# Fitting a minibinder to a response regulator domain

How can a pair of helices cover an oily patch that lies among charged and polar groups? That is the problem posed by this site on a response regulatory domain-containing protein from Bacteroidota, where phenylalanine, leucine and isoleucine share a surface with acidic side chains and serine-bearing loops.

Target sequence: MPTKPIVYIIDDDPGVVFLHEIIIQETKLTDHPESYTDAKKALDAILLNDRTDLKLLIFLDINMPKMNGWEFLNELNLKIKKADIKVVMVTSSLSRIDREKCKNYPIVIDFWEKPISEDQAILLQERYSDWFGTTS

Starting minibinder, 68 residues: SEALRRRFQIAIANKQIDVADAKQDVDDHIAAYGTGGPKRKELEDKIHYHKVLQNILAAWQILYVRHQ

The predicted pose of the binder on its target:
Amino acid sequence: MPTKPIVYIIDDDPGVVFLHEIIIQETKLTDHPESYTDAKKALDAILLNDRTDLKLLIFLDINMPKMNGWEFLNELNLKIKKADIKVVMVTSSLSRIDREKCKNYPIVIDFWEKPISEDQAILLQERYSDWFGTTS
Amino acid sequence: SEALRRRFQIAIANKQIDVADAKQDVDDHIAAYGTGGPKRKELEDKIHYHKVLQNILAAWQILYVRHQ
Repeated sequence: MPTKPIVYIIDDDPGVVFLHEIIIQETKLTDHPESYTDAKKALDAILLNDRTDLKLLIFLDINMPKMNGWEFLNELNLKIKKADIKVVMVTSSLSRIDREKCKNYPIVIDFWEKPISEDQAILLQERYSDWFGTTS
Repeated sequence: SEALRRRFQIAIANKQIDVADAKQDVDDHIAAYGTGGPKRKELEDKIHYHKVLQNILAAWQILYVRHQ
């Protein structure tokens, strides 16, 4: 049977991380999201566990200090070899430039404004139900 | 639990400060540069950011009530 993805929440604002943890839990995406306020630490943890039976769903902020969301995506694309990854960009701005930039990254499946809504989380699970292993 | 309730209260209080700071940043911009001209896009971005923070705070307040 297919396994559920490991869900990462990456945002430098601890309050946003906590808010999104609760929403992710209440919508049943996972009981135990992996949360990071530092993008480099999240990247290191993901790369350490890269394997073929791993599915990752990443909720990724764009504007973060030290390593922003685009830099994170570039490093991830360069270095990940095995895991099956889907990314949702979650940002304070829905600029056309950032939306167009998402198209350069096939692993980015959607682009949302903060905060994550319960409806968006539910619809995501329905849209990718085969990948989530929730309809077989 | 009492610990979870306190985490909500702290998160809400911190976000209220963030909302107030973002509003002040909008007001400071207007005082320095007005509402138009070459910095109009920067002002629009600040106004939108303040709105996003208000939405985050509202989400927190709903969840707080739900977890009473």

All structures and changes in binding described here are computed, with none measured in a laboratory. Each trial makes an edit to the reference, meaning the best design so far.

## 1. N14R

Problem: Binder Asn14, in the first helix, has no stable contact with the target. What does N14R do?

Solution: Predicted binding is essentially unchanged, so the reference stays. The longer arginine finds no lasting partner either.

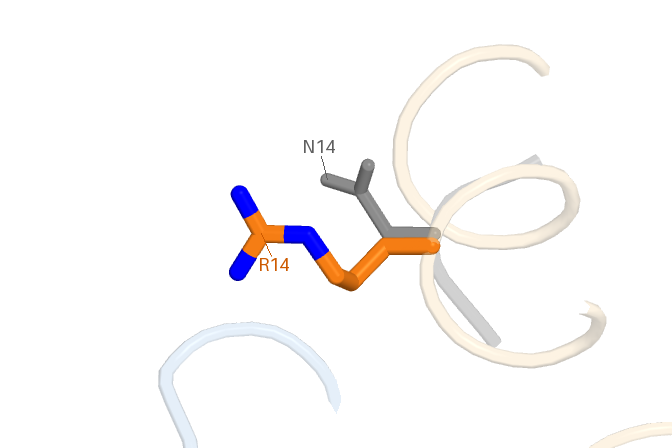
N14R, with no target residue near enough to draw; close-ups show the old side chain in gray, the new in orange and any target residues in blue. The close-ups each come from a single predicted structure, whose polar contacts are dashed; only those that persist from model to model count as bonds in the text.

## 2. R7I

Problem: Binder Arg7, in the first helix, rests against target Phe18. How does R7I fare?

Solution: The modelled interface holds level, and the edit is dropped. Isoleucine still meets Phe18, probably standing in for arginine's hydrocarbon stem, though binder Trp60 loses touch with target Gly15.

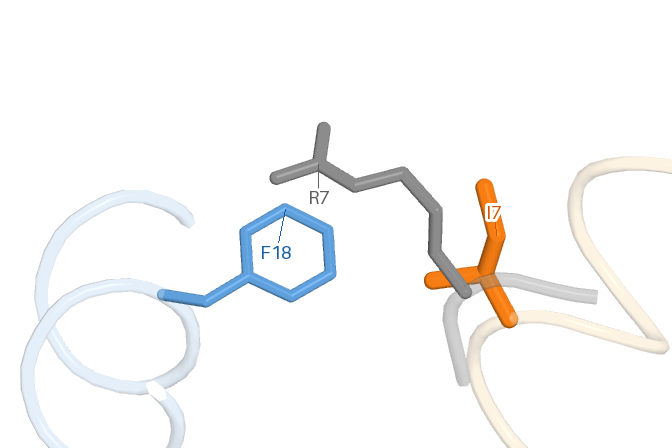
R7I beside target Phe18.

## 3. I17G

Problem: Ile17, in the binder's first helix, makes no consistent target contact. What happens when I17G removes its side chain?

Solution: Little changes in predicted binding, and Ile17 stays. Glycine is equally unengaged, suggesting that this position contributes little to the interface.

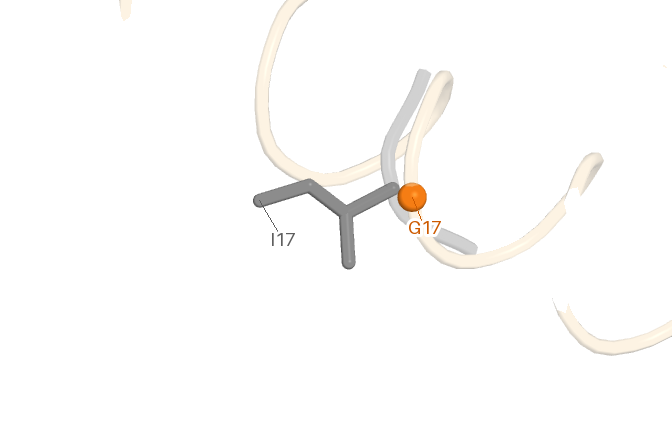
I17G, with no target residue close enough to show.

## 4. V52Q

Problem: Val52, in the binder's second helix, nestles against target Ser92, Glu113 and Lys114. What follows from V52Q?

Solution: The edit is predicted to impair binding severely and is discarded. Glutamine touches and hydrogen-bonds to Glu113 but gives up Ser92 and Lys114. Binder Tyr49 also leaves target Ser92, and binder Asp18 is no longer near target Asp13. The hydrogen bond apparently cannot replace valine's compact fit.

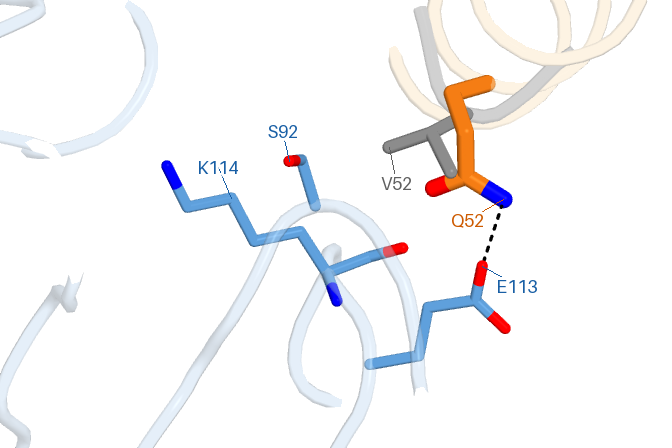
V52Q among target Ser92, Glu113 and Lys114.

## 5. H67R

Problem: Near the end of the second helix, binder His67 hydrogen-bonds to target Glu26. Does H67R make a difference?

Solution: Binding is predicted to stay about the same, so histidine remains. Arginine forms a salt bridge with Glu26, perhaps trading one polar contact for another of similar worth. Binder Trp60 loses target Gly15.

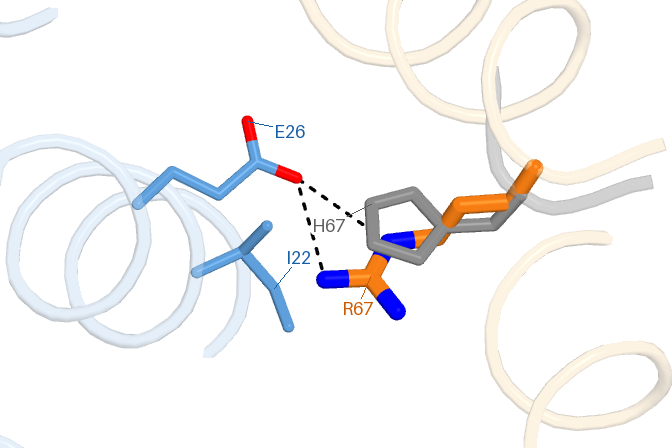
H67R with target Ile22 and Glu26.

## 6. V52I

Problem: V52I adds a carbon where binder Val52 meets target Ser92, Glu113 and Lys114. How does the interface respond?

Solution: The modelled interface deteriorates, and valine is retained. Isoleucine keeps Ser92 and Glu113 but loses Lys114, while binder Tyr49 comes off Ser92. The extra bulk may disturb the local fit.

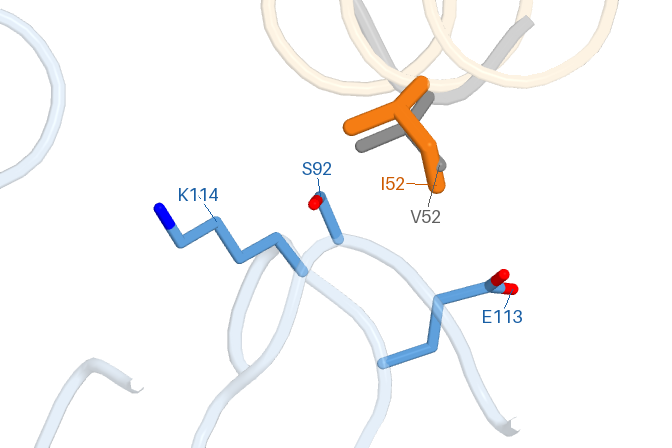
V52I next to target Ser92, Glu113 and Lys114.

## 7. A58S

Problem: Binder Ala58, in the second helix, lacks a regular target partner. What comes of adding a hydroxyl with A58S?

Solution: The edit is neutral for predicted binding and is set aside. Serine does not engage the target either.

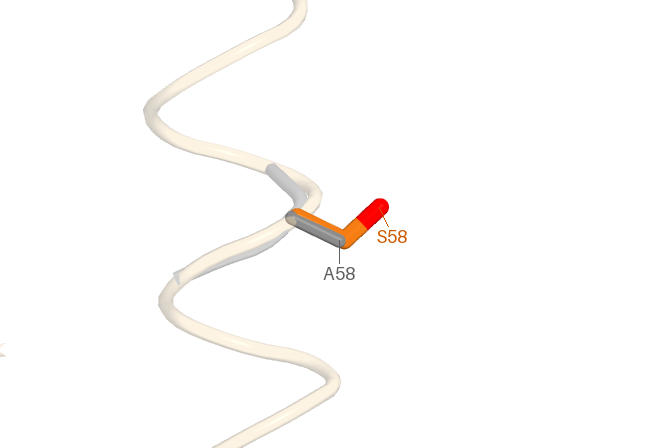
A58S, with no target residue within drawing range.

## 8. A59I

Problem: Next along the helix, binder Ala59 sits against target Leu19. What is the effect of A59I?

Solution: It is predicted to diminish binding, so alanine stays. Isoleucine only grazes target Leu19, Ile23 and Pro115. A small side chain probably lets the helix settle more closely.

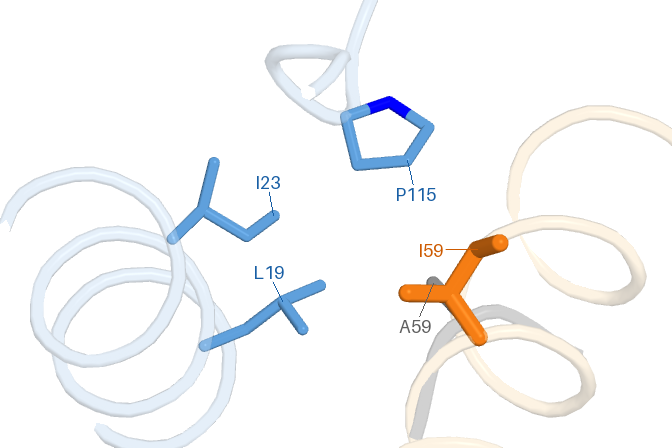
A59I with target Leu19, Ile23 and Pro115.

## 9. R7W

Problem: Binder Arg7 lies against target Phe18. What if R7W puts an aromatic side chain there?

Solution: The modelled interface deteriorates sharply, and the edit is rejected. Tryptophan still touches Phe18, so the contacts do not explain the loss. Since isoleucine is tolerated, bulk or shape is a likelier cause than the missing charge.

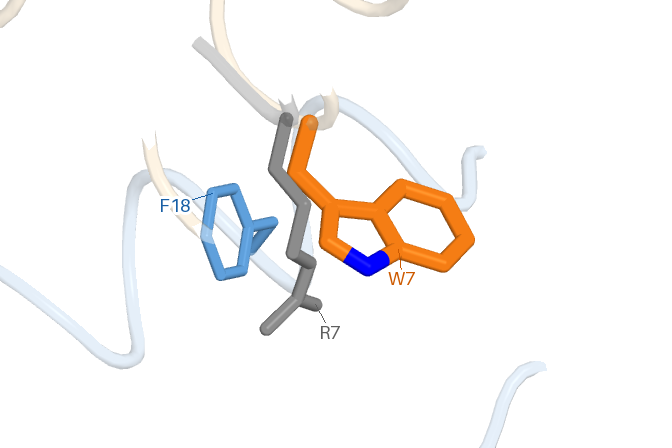
R7W beside target Phe18.

## 10. K15I

Problem: Binder Lys15, in the first helix, forms a salt bridge with target Asp13. Where does K15I lead?

Solution: K15I is predicted to boost binding and enters the reference. Isoleucine has no consistent target contact, but binder Phe8 now reaches target Phe18, while binder Trp60 loses target Gly15. The helix may settle into packing worth more than the salt bridge.

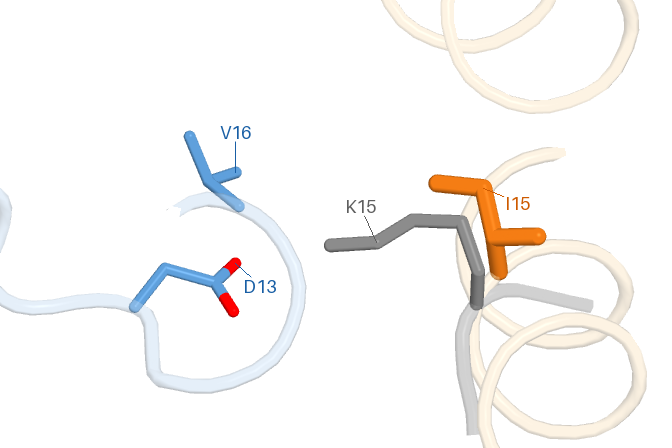
K15I with target Asp13 and Val16.

## 11. R66E

Problem: Binder Arg66, in the second helix, makes salt bridges to target Glu26 and Glu118. What does reversing its charge with R66E do?

Solution: The reversal is predicted to impair binding, and arginine stays. Glutamate lies near both acids, presumably turning attraction into repulsion.

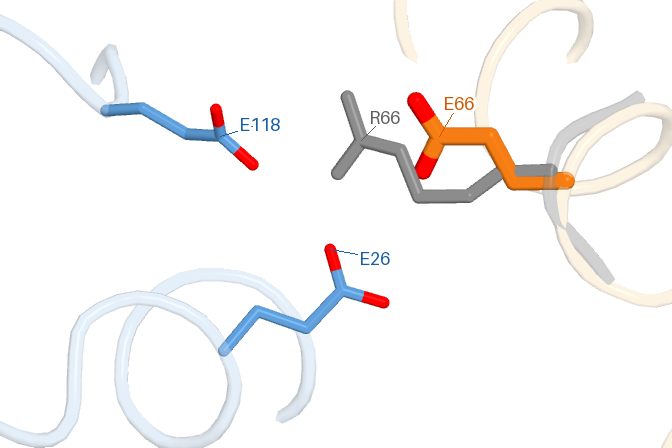
R66E with target Glu26 and Glu118.

## 12. D18E

Problem: In the current reference, Asp18 on the binder's first helix has no persistent target contact. Does lengthening it with D18E matter?

Solution: The modelled interface is about as good as before, and the edit is not kept. Glutamate comes near the like charge of target Asp13, at no evident cost.

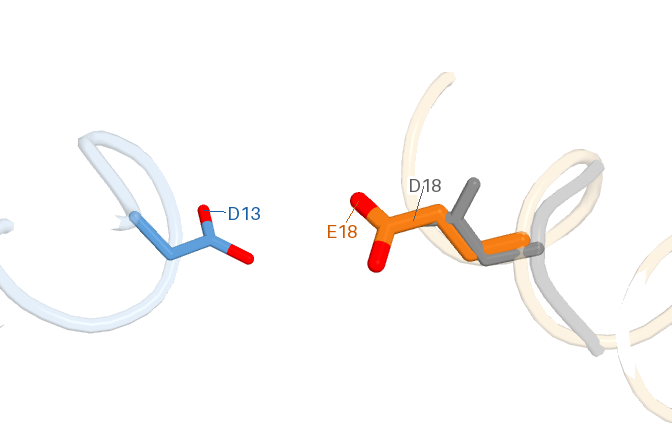
D18E near target Asp13.

## 13. H67R

Problem: With K15I in place, binder His67 still hydrogen-bonds to target Glu26. How does H67R behave in this setting?

Solution: Predicted binding again holds steady, leaving the reference as it is. Arginine's salt bridge to Glu26 seems to offer no advantage over the hydrogen bond.

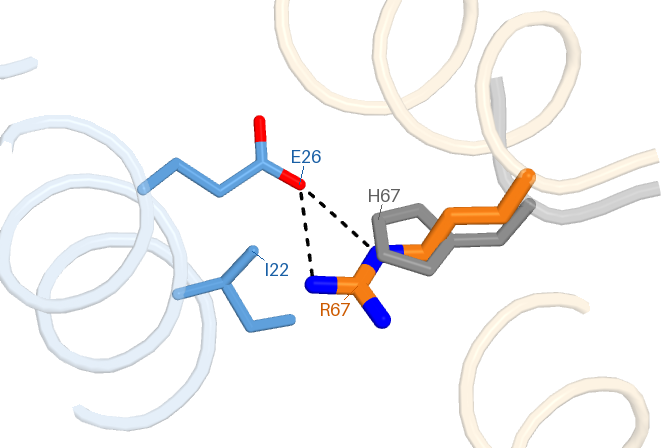
H67R alongside target Ile22 and Glu26.

## 14. V52I

Problem: Binder Val52 still contacts target Ser92, Glu113 and Lys114. What does V52I do in the reference carrying K15I?

Solution: This time predicted binding is about even, and valine stays. Isoleucine again loses Lys114, but without costing binder Tyr49 a contact, which may explain the milder result.

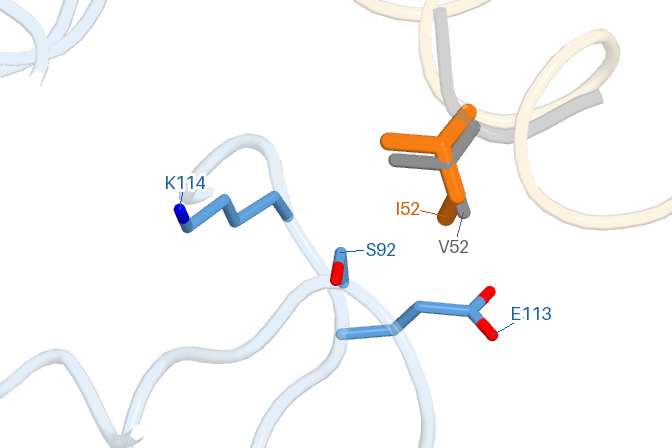
V52I with target Ser92, Glu113 and Lys114.

## 15. W60L

Problem: Binder Trp60, in the second helix, leans on target Phe18 and Leu19. How does W60L compare?

Solution: The modelled interface improves, and W60L joins K15I in the reference. Leucine keeps both contacts, and binder Arg7 gains a salt bridge with target Glu21. The smaller side chain may let the binder seat better against this target helix.

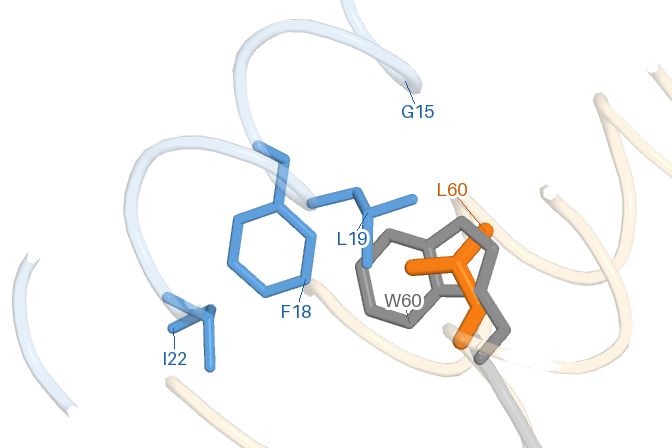
W60L with target Gly15, Phe18, Leu19 and Ile22.

## 16. D18E

Problem: With K15I+W60L in the reference, binder Asp18 lies near target Asp13. What does D18E do here?

Solution: It is predicted to improve binding and is carried forward. Glutamate remains close to the like-charged Asp13, so the contacts do not account for the gain. The neutral result in trial 12 suggests that the effect depends on W60L.

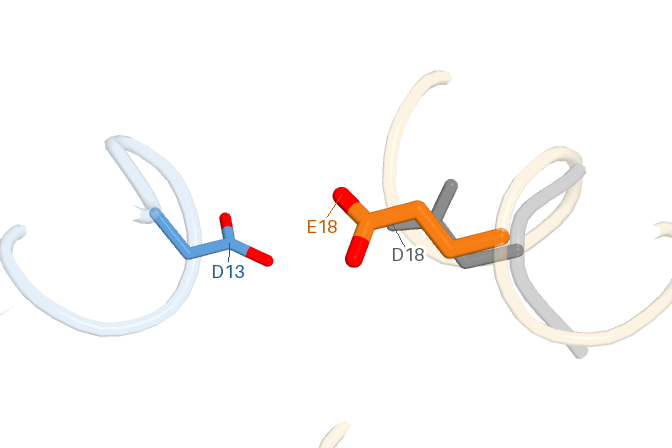
D18E beside target Asp13.

## The resulting design

The best design carries K15I+D18E+W60L. It is predicted to bind far better than the start, and its interface is modelled with confidence.

Final sequence: SEALRRRFQIAIANIQIEVADAKQDVDDHIAAYGTGGPKRKELEDKIHYHKVLQNILAALQILYVRHQ

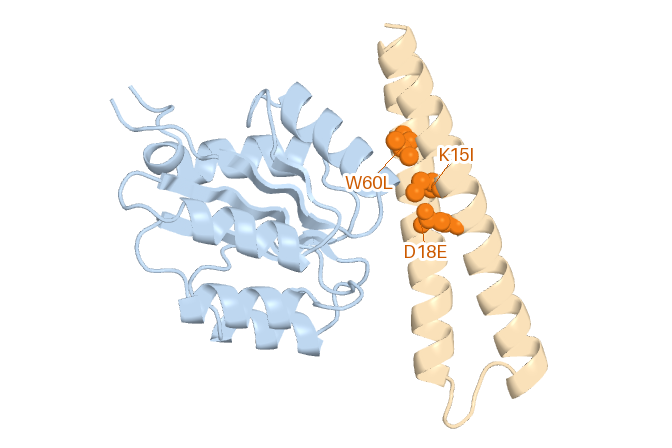
The whole final complex, with the target in pale blue, the binder in pale orange and the side chains of K15I+D18E+W60L as orange spheres.

## What this target wants from a binder

The predictions favor a hydrophobic face over target Phe18, Leu19 and Ile22. Binder Leu4, Phe8, Ala11 and the stem of Arg7 supply it from the first helix, and Ile56, Ala59, Leu60 and Leu63 from the second. Modest size is preferred: leucine over tryptophan at binder position 60, alanine over isoleucine at 59, and valine at 52, where isoleucine at best ties. At 15, isoleucine, which touches target Gly15 in the final model, is favored over a salt-bridging lysine.

Around this face, the predictions favor binder Arg66 opposite target Glu26 and Glu118, while either histidine or arginine serves at binder position 67. Binder His48 and Tyr49 meet target Glu113 and Ser92 respectively, though neither is tested by an edit. Glutamate at binder position 18 shows a predicted benefit only once Leu60 is present.

The binder choices that the predictions argue against are tryptophan at 7, glutamine at 52, a bulky branched side chain at 59 and a negative charge at 66.